Maturing a nanobody against acetylglutamate kinase, one design at a time

The site asks a binder to solve two chemical problems at once. One side is helical, with tyrosines and leucines offering a greasy surface and acidic side chains standing close by. The other side is made largely of loops, where arginines, an asparagine and a glycine sit near further acids. A good binder must bury nonpolar groups on the first side, place charges correctly on both, and fit closely against the loops.

The target is acetylglutamate kinase from Flavobacteriales, an enzyme of arginine biosynthesis. The binder is a nanobody, a single antibody domain that makes most of its contacts through three loops, CDR1, CDR2 and CDR3. Every structure and every gain, loss or tie described here was computed, not measured in a laboratory. Residues are numbered sequentially along each chain.

Target sequence: MKSELTIIKIGGKIISDSELLEKYLKKINQTNGNVIIVHGGGNIANDYFKKNNIPVKMINGRRITDKIAIEKLVMLYSGKINKNIISKLNKSEKKYIGLSGVDSKVILSKKREIKEVDYGFVGDITSINGIFLKLLIDNNIYPVICPITADKNGLLLNTNADTIATKVAIEMSKYYNLRLLYCFDKSGVLENNKVIKRINYHDYLNLLKNKTIKDGMIPKIENAFDSIKNGVKKVYIGDINIFENPNNSTEICLS
Starting binder sequence: QVQLVESGGGLVQAGGSLRLSCAASRRIDDFRIMAWFRQAPGKEREFVAKIRLIVGYPTYGDSVKGRFTISRDKGKNTVYLQMDSLKPEDTAVYYCAAGLDAFDTDGAGGFDYWGQGTQVTVSS

Predicted starting complex, target first:
């Protein structure tokens, strides 16, 4: 029987709020079992770029990441944000390790081809080294993964954190009973200020038609469906209360 | 490398129909959205239709709504554009596009892969 593993994606608004982040990390430390944490950090990057007069360009929800930008994002994501999370987690007996995709080639990507828009150093994931992650987890060392990856030659690439969480969950479902938690600032997917408890394909179609789901929630829910289709047992979307009772959040399911 | 290959273009009389196909070189399950755009001589590339691949949900540009239908066949890794009640104004090169991300966009910049295009000519 496979052991359980929980993958927790911490949203950018949580990362940007130091007090809220600390509450989340405390809850994660109090949760029994194996964990992988994936984080974003685009708000912190935007603030840094603004303060340093570096242009921030977003096209179709994607950050244009030129040579200067990727160098700064590596510092912010893999250094400042990732190590701050590790520092706060070290208040428990659990052992954590901060990783990017480049570390031991754990997440390989390919630079996005230039077509209509040159997104620069943005990576699309090609593989996950699940055996390496399994090695860490089996030795009670829990990864904290930032949204930097690399190609096979070591070219550093900015990669979507929700996609990283999804792809890692799919890969690790080969070895563990996987639960994936998308954590953000709201109690779940809301309709008329009430949490929708379950969303299947049919529900999702209706929510698209009536525009209840839009913007960044679309890719999040579609990534959730992809993960369940490919072996993840449970996917939840919610706020900090997800750790007390995931049934108070939104579950994504096939039927 | 991802390739999108359009087919089904040609010459047709006004009021007629054509069906365009876009075959992907890999599973369309790898994409979140696929779309058709078109470009007439001397004009900007125009959004025609898109389909959200997870649920098969279509969206249409205003100029083609009610006349065109986009659909998918996962088994053949193919997306179709059924074009009915064709008008001379529909004459253009039609391009297939695919996106890895699910952001809701009608803009060409939201798509990661493009086909070479197929010519549709509607005579009056």
């Amino acid at each position: 029987m496979k052991s359980e593993l929980t993958i927790i994606k911490i949203g950018g608004k949580i990362i940007s709020d130091s007090e809220l982040l600390e509450k989340y990390l405390k809850k994660i430390n109090q949760t029994n079992g194996n964990v992988i944490i994936v984080h974003g950090g685009g708000n912190i990057a935007n603030d840094y770029f603004k303060k340093n007069n570096i242009p921030v360009k977003m096209i179709n929800g994607r950050r244009i990441t030129d040579k200067i930008a990727i160098e700064k994002l590596v510092m912010l994501y893999s250094g400042k944000i990732n190590k701050n999370i590790i520092s706060k987690l070290n208040k428990s007996e659990k052992k954590y390790i901060g990783l990017s995709g480049v570390d031991s080639k754990v997440i390989l990507s390919k630079k996005r081809e230039i077509k209509e828009v040159d997104y620069g150093f943005v990576g699309d994931i090609t593989s996950i080294n699940g055996i390496f992650l399994k090695l860490l987890i089996d030795n009670n060392i829990y990864p904290v993964i930032c949204p930097i990856t690399a190609d096979k030659n070591g070219l550093l690439l900015n990669t979507n954190a929700d996609t990283i969480a999804t792809k890692v969950a799919i890969e690790m479902s080969k070895y563990y009973n996987l639960r994936l938690l998308y954590c953000f600032d709201k109690s779940g997917v809301l309709e008329n200020n009430k949490v929708i408890k379950r969303i299947n394909y049919h529900d999702y179609l209706n929510l698209l038609k009536n525009k209840t789901i839009k913007d960044g929630m679309i890719p999040k829910i579609e990534n959730a469906f992809d993960s369940i289709k490919n072996g993840v047992k449970k996917v939840y979307i919610g706020d900090i209360n997800i750790f007390e009772n995931p049934n108070n959040s939104t579950e994504i399911c096939l039927s | 490398q991802v390739q999108l290959v359009e087919s089904g273009g040609g010459l047709v009389q006004a009021g007629g129909s054509l069906r365009l196909s876009c075959a992907a070189s890999r599973r369309i399950d790898d994409f979140r959205i696929m779309a058709w755009f078109r470009q007439a001589p001397g004009k900007e590339r125009e959004f025609v239709a898109k389909i959200r691949l997870i649920v098969g949900y279509p969206t249409y540009g205003d100029s083609v709504k009610g006349r065109f239908t986009i659909s998918r066949d996962k088994g053949k890794n193919t997306v179709y554009l059924q074009m009915d009640s064709l008008k001379p104004e529909d004459t253009a090169v039609y391009y297939c596009a695919a996106g890895l991300d699910a952001f809701d966009t009608d803009g060409a910049g939201g798509f990661d892969y493009w086909g070479q295009g197929t010519q549709v000519t509607v005579s009056s």

In the starting model, the binder's CDR2 covered the helical side. I54, V55 and Y57 packed against target residues including Y201, Y204, L205 and L208, while R52 formed a salt bridge with E222. In CDR1, R32 paired with the target's D226. CDR3 reached the loops, where D101 and D112 met target arginines and G109 made backbone hydrogen bonds. Each design below changed the running best, which at first was this starting binder.

The first design combined V55G in CDR2 with D101E and F103H in CDR3. It was predicted to weaken binding by a large margin, so the starting binder remained the running best. V55 had packed on the target's Y204 and L205, D101 had bridged R62 and R112, and F103 had rested on G61 and P219. With all three changed, the model no longer settled on a reliable placement, so no new contacts can be read. Glycine has no side chain with which to replace valine's nonpolar contact, which may have contributed, but the three mutations cannot be separated.

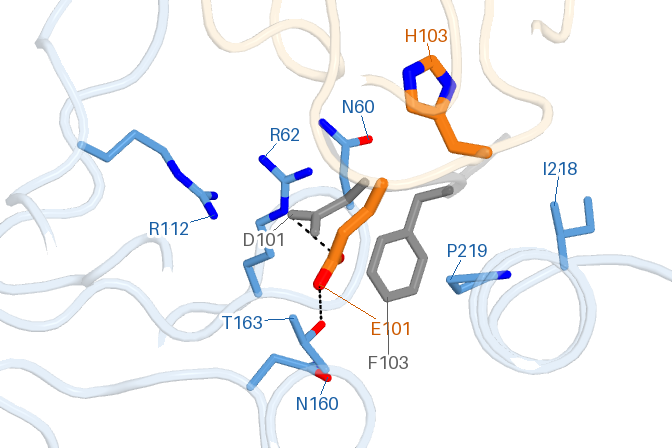
Close-up of D101E and F103H near the target's R62, R112 and P219, with old side chains gray, new ones orange and target residues blue. The close-ups each come from a single predicted structure, whose polar contacts are dashed; the text counts only contacts that most of the models share.

Next came L100I and G110L, both in CDR3. The modelled interaction was about as strong as before, and the running best did not change. L100 had made only slight contact with the target's R112 and D124; I100 packed on R112. At position 110, glycine and leucine alike made only marginal contacts around N60. Elsewhere, the binder's R45 lost its salt bridge with E116, and I54 exchanged contacts with Y201 and E222 for one with D226. The gains and losses perhaps offset each other.

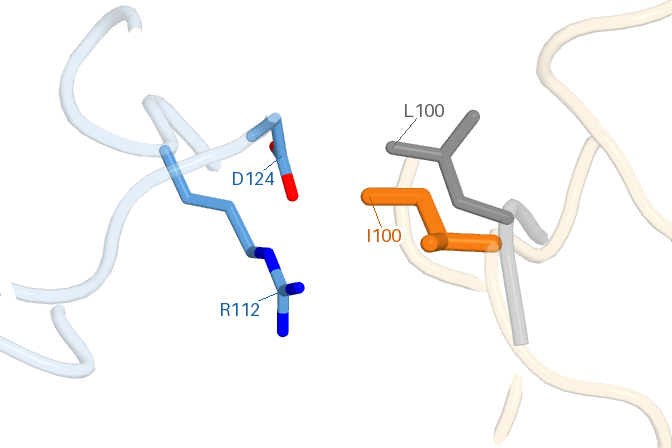
Close-up of L100I beside the target's R112 and D124.

R32I then tested CDR1 alone. This mutation was predicted to weaken binding, and the running best stayed in place. R32 had formed a salt bridge with the target's D226, packed on it, and hydrogen-bonded to N223. I32 kept only a faint contact with E222. Isoleucine carries no charge to pair with an acid, a likely reason for the loss.

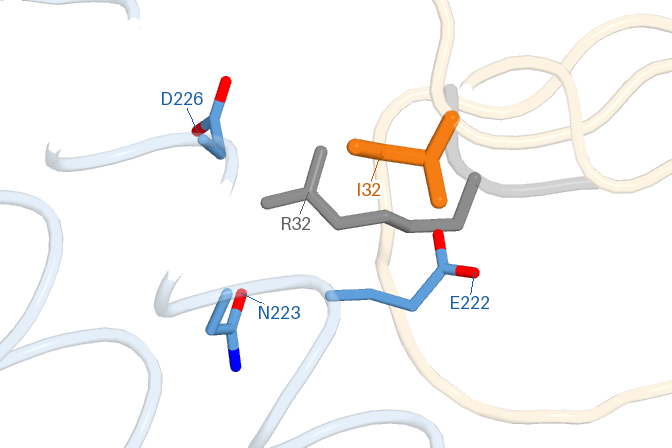
Close-up of R32I near the target's E222, N223 and D226.

The following design paired R52K with I54W, both in CDR2. The modelled interface deteriorated severely, and the design was set aside. R52 had bridged the target's E222, while I54 had nestled against Y201, E222 and F225. Neither replacement could be placed with confidence. Lysine keeps the positive charge, so charge alone does not account for the result; tryptophan's greater bulk may have been hard to fit, though the pair was never split.

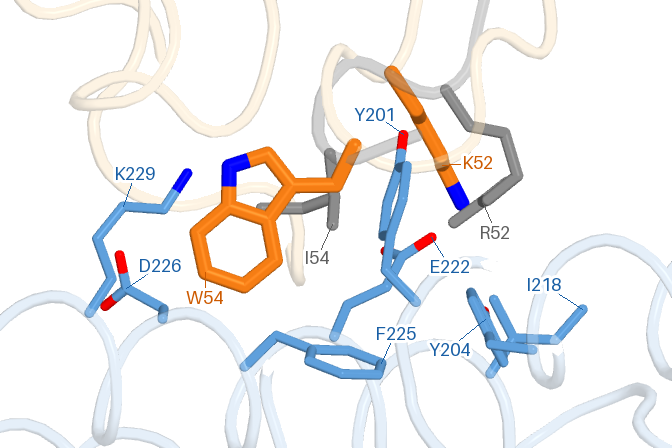
Close-up of R52K and I54W around the target's Y201, E222 and F225.

R32K returned to CDR1, again as a single mutation. It was predicted to strengthen binding and became the running best. K32 kept the salt bridge with the target's D226 but gave up arginine's packing there and its hydrogen bond to N223. Meanwhile, I54 gained contact with Y204, V55 with Y201, and D104 with I218, although G109 lost its backbone hydrogen bond to N60. The gain plausibly reflects a retained charge pair together with better packing elsewhere.

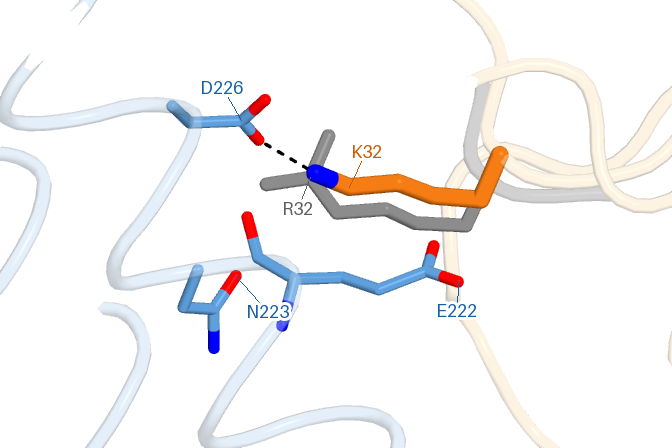
Close-up of R32K near the target's E222, N223 and D226.

K32R was then combined with F103H in CDR3. The pair was expected to hurt, and K32 was retained. R32 recovered its hydrogen bond to N223 and its packing on D226, alongside the salt bridge. F103 had been packing on the target's N60 and G61, whereas H103 made only a weak contact with I218. I54 also lost Y201 and Y204, and T105 lost its hydrogen bond to N60. More contacts at position 32 evidently did not make up for the losses elsewhere, but the two mutations cannot be judged separately.

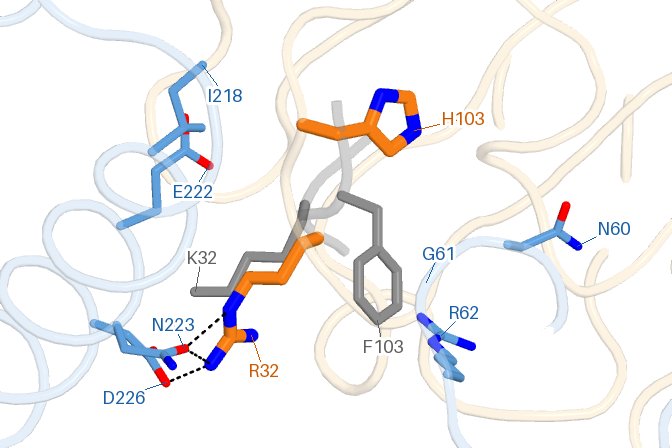
Close-up of K32R and F103H near the target's G61, I218, N223 and D226.

Another design joined Y57H in CDR2 with A102S in CDR3. Binding was predicted to be far weaker, and the running best stood. Y57 had packed on the target's L205, L208 and K209, and A102 on P219 and E222. The model gave no dependable position for either new side chain. Histidine is smaller and more polar than tyrosine, so it may suit the two leucines less well; the contribution of A102S remains unknown.

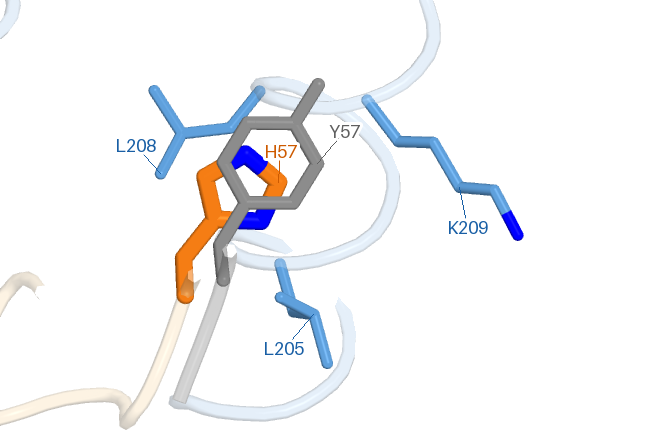
Close-up of Y57H beside the target's L205, L208 and K209.

L53R changed one CDR2 residue. The modelled interaction got weaker, so L53 was kept. The leucine had made no lasting contact with the target, but R53 lay close to K229. Two positive charges repel, and that is the simplest explanation for the loss.

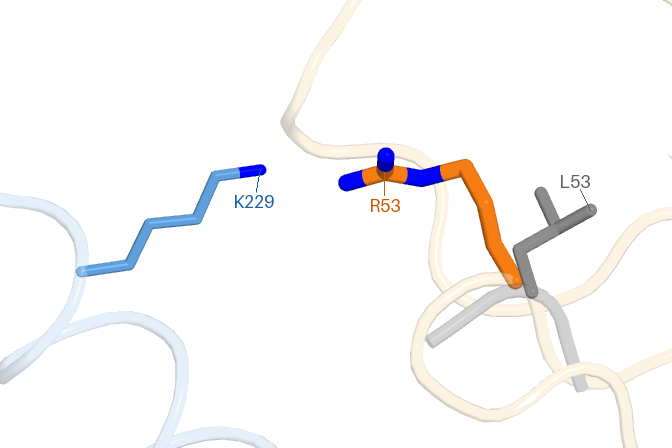
Close-up of L53R near the target's K229.

G99A and T105S were introduced together in CDR3. The modelled interface improved, and this design became the running best. Position 99 had no steady target contact before or after the change. S105 kept threonine's hydrogen bond to N60 but lost its packing there. Nearby, D104 gained packing on the target's K214 and a hydrogen bond to the backbone of D215, while F103 let go of G61. The new D104 contacts may underlie the improvement, but which mutation brought them about is unclear.

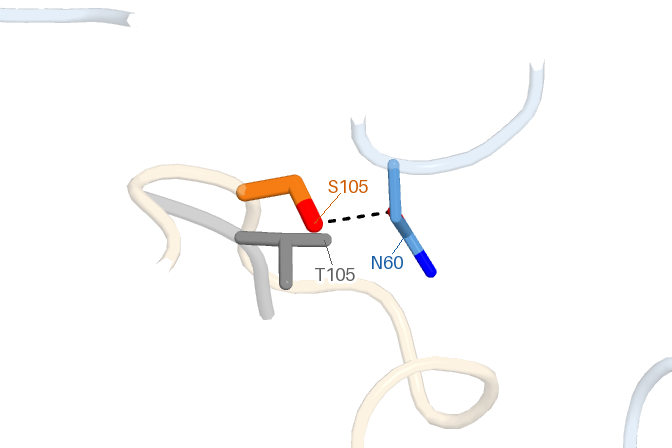
Close-up of T105S beside the target's N60.

G110F followed as a single CDR3 mutation. Predicted binding was essentially unchanged, and the running best was not replaced. G110 had only grazed the target, whereas F110 packed on N60 and R62 and made a backbone hydrogen bond to R62. D112 also gained a salt bridge with R62. Against this, D104 lost both its packing on K214 and its hydrogen bond to the backbone of D215, a trade that could explain the tie.

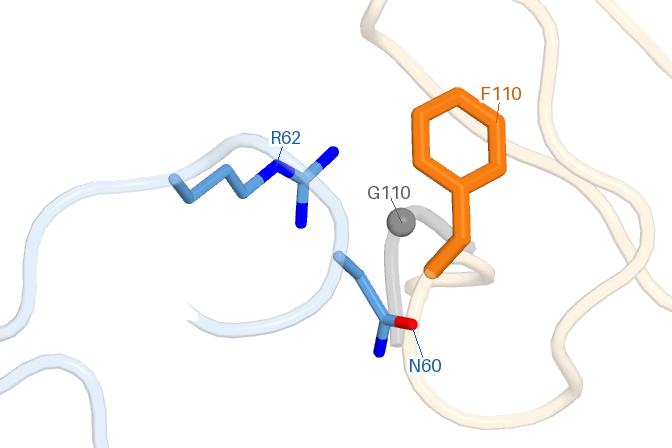
Close-up of G110F near the target's N60 and R62.

The next design placed G110F alongside D101E and G107A, all in CDR3. The trio was predicted to boost binding and became the running best. F110 packed on the target's R62, and A107 gained contact with G61. E101 no longer showed the salt bridges that D101 had made with R62 and R112, and it remained near the like-charged D124. G109 now made backbone hydrogen bonds to N60 and R62, while R45 lost its bridge to E116. Since G110F alone had made no difference on this same background, the gain seems to need D101E, G107A or a combination; the contacts do not say which.

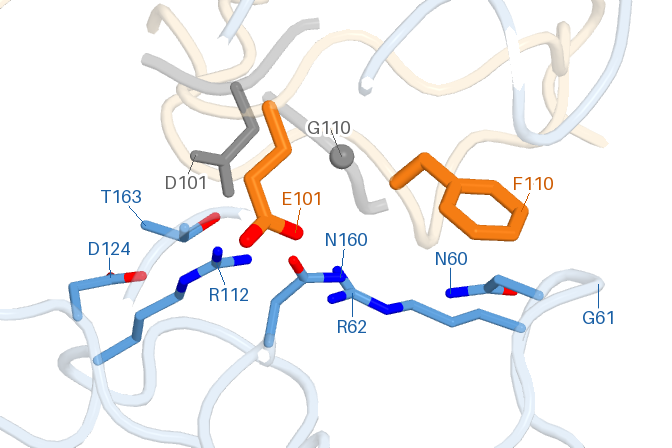
Close-up of D101E and G110F near the target's R62, R112 and D124.

A108P changed a single CDR3 residue. It was predicted to diminish binding, and A108 stayed. The alanine had only brushed N60, and P108 had no steady contact at all. The larger changes lay around it: R52 lost its salt bridge with E222, A107 its packing on G61, and G109 its backbone hydrogen bond with N60. R45 regained its bridge to E116. The loss probably came from these disturbed neighbors more than from position 108 itself.

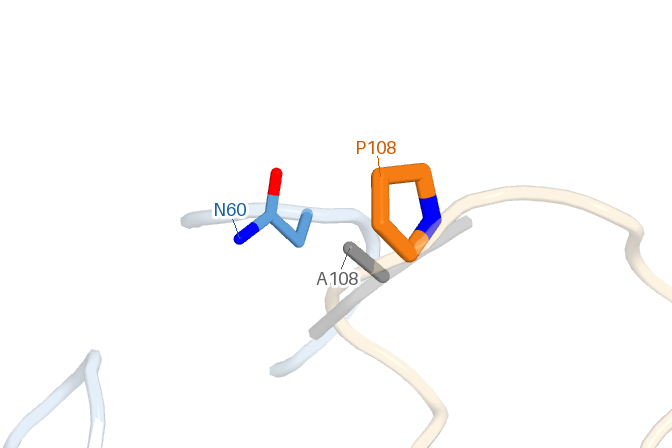
Close-up of A108P beside the target's N60.

G109Y tested the neighboring position. The modelled interface deteriorated, leaving the running best unchanged. G109 had made backbone hydrogen bonds to the target's N60 and R62. Y109 packed on I59, N60 and V117 and hydrogen-bonded to N60, yet R52 lost E222, A107 lost G61 and D112 lost its salt bridge with R112. The bulky tyrosine made contacts of its own, but apparently at the expense of others.

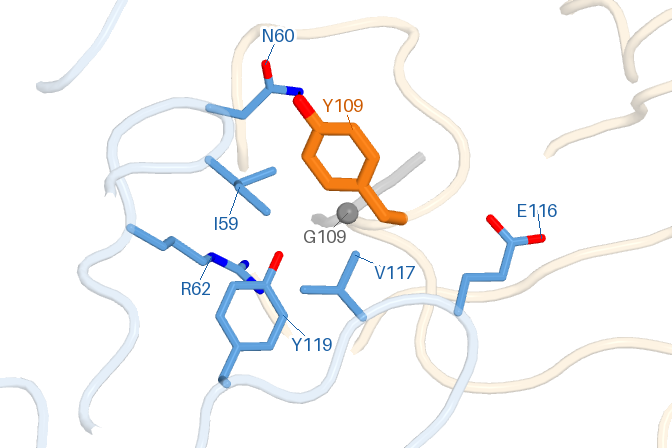
Close-up of G109Y near the target's I59, N60, R62 and V117.

K32M and F103H were then tried together. The result was predicted to bind about as well as its parent, and the running best was kept. M32 replaced the salt bridge to D226 with packing on the target's E222. F103 had no steady contact by this stage, and H103 only skimmed P219. R52 and I54 gained packing on E222, while A102 lost it and D104 lost its hydrogen bond to the backbone of D215. Nonpolar contact may have partly made up for the missing charge, though the pairing leaves this uncertain.

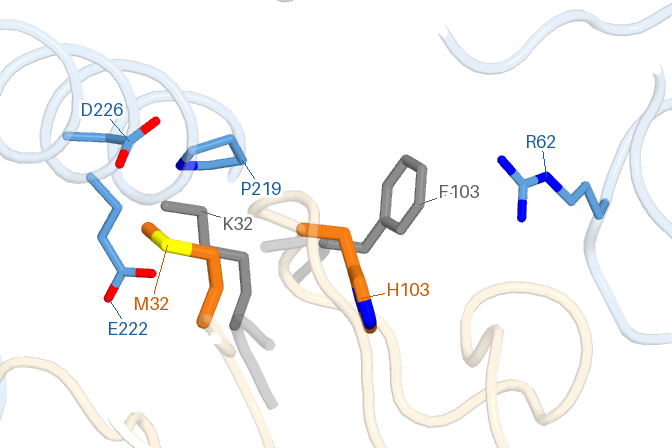
Close-up of K32M and F103H near the target's P219, E222 and D226.

The overall best was therefore the design carrying R32K, G99A, D101E, T105S, G107A and G110F, predicted to bind far more strongly than the starting nanobody.

Best binder sequence: QVQLVESGGGLVQAGGSLRLSCAASRRIDDFKIMAWFRQAPGKEREFVAKIRLIVGYPTYGDSVKGRFTISRDKGKNTVYLQMDSLKPEDTAVYYCAAALEAFDSDAAGFFDYWGQGTQVTVSS

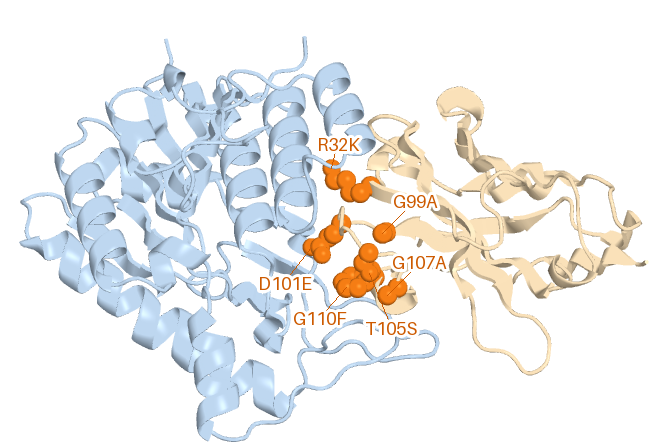
The whole complex, with the target in pale blue, the binder in pale orange and the side chains that differ from the start as orange spheres.

For this target, the predictions favor a CDR2 that stays nonpolar where it meets the helices. I54, V55 and Y57 filled that role around Y201, Y204, L205 and L208, and designs that replaced them with tryptophan, glycine or histidine fared far worse, though always with other mutations present. R52 belongs beside E222, and its salt bridge was also missing from the weaker A108P and G109Y designs. Position 53 should not bring a positive charge toward K229.

At position 32, lysine facing D226 was favored over arginine in a direct swap, and isoleucine was poor. Methionine held level only alongside F103H, so a charge there looks useful but not proven essential.

In CDR3, the predictions favor a small, close-fitting loop: glycine at 109 and alanine at 108, without tyrosine or proline. D104 can reach K214 and the backbone of D215, and D112 can pair with R112. The benefits of E101, A107 and F110 are known only as a set, as are those of A99 and S105. The R45 bridge to E116 is a poor guide, since it was lost in a better design and regained in two worse ones. More broadly, a new contact helps only if the rest of the interface survives it.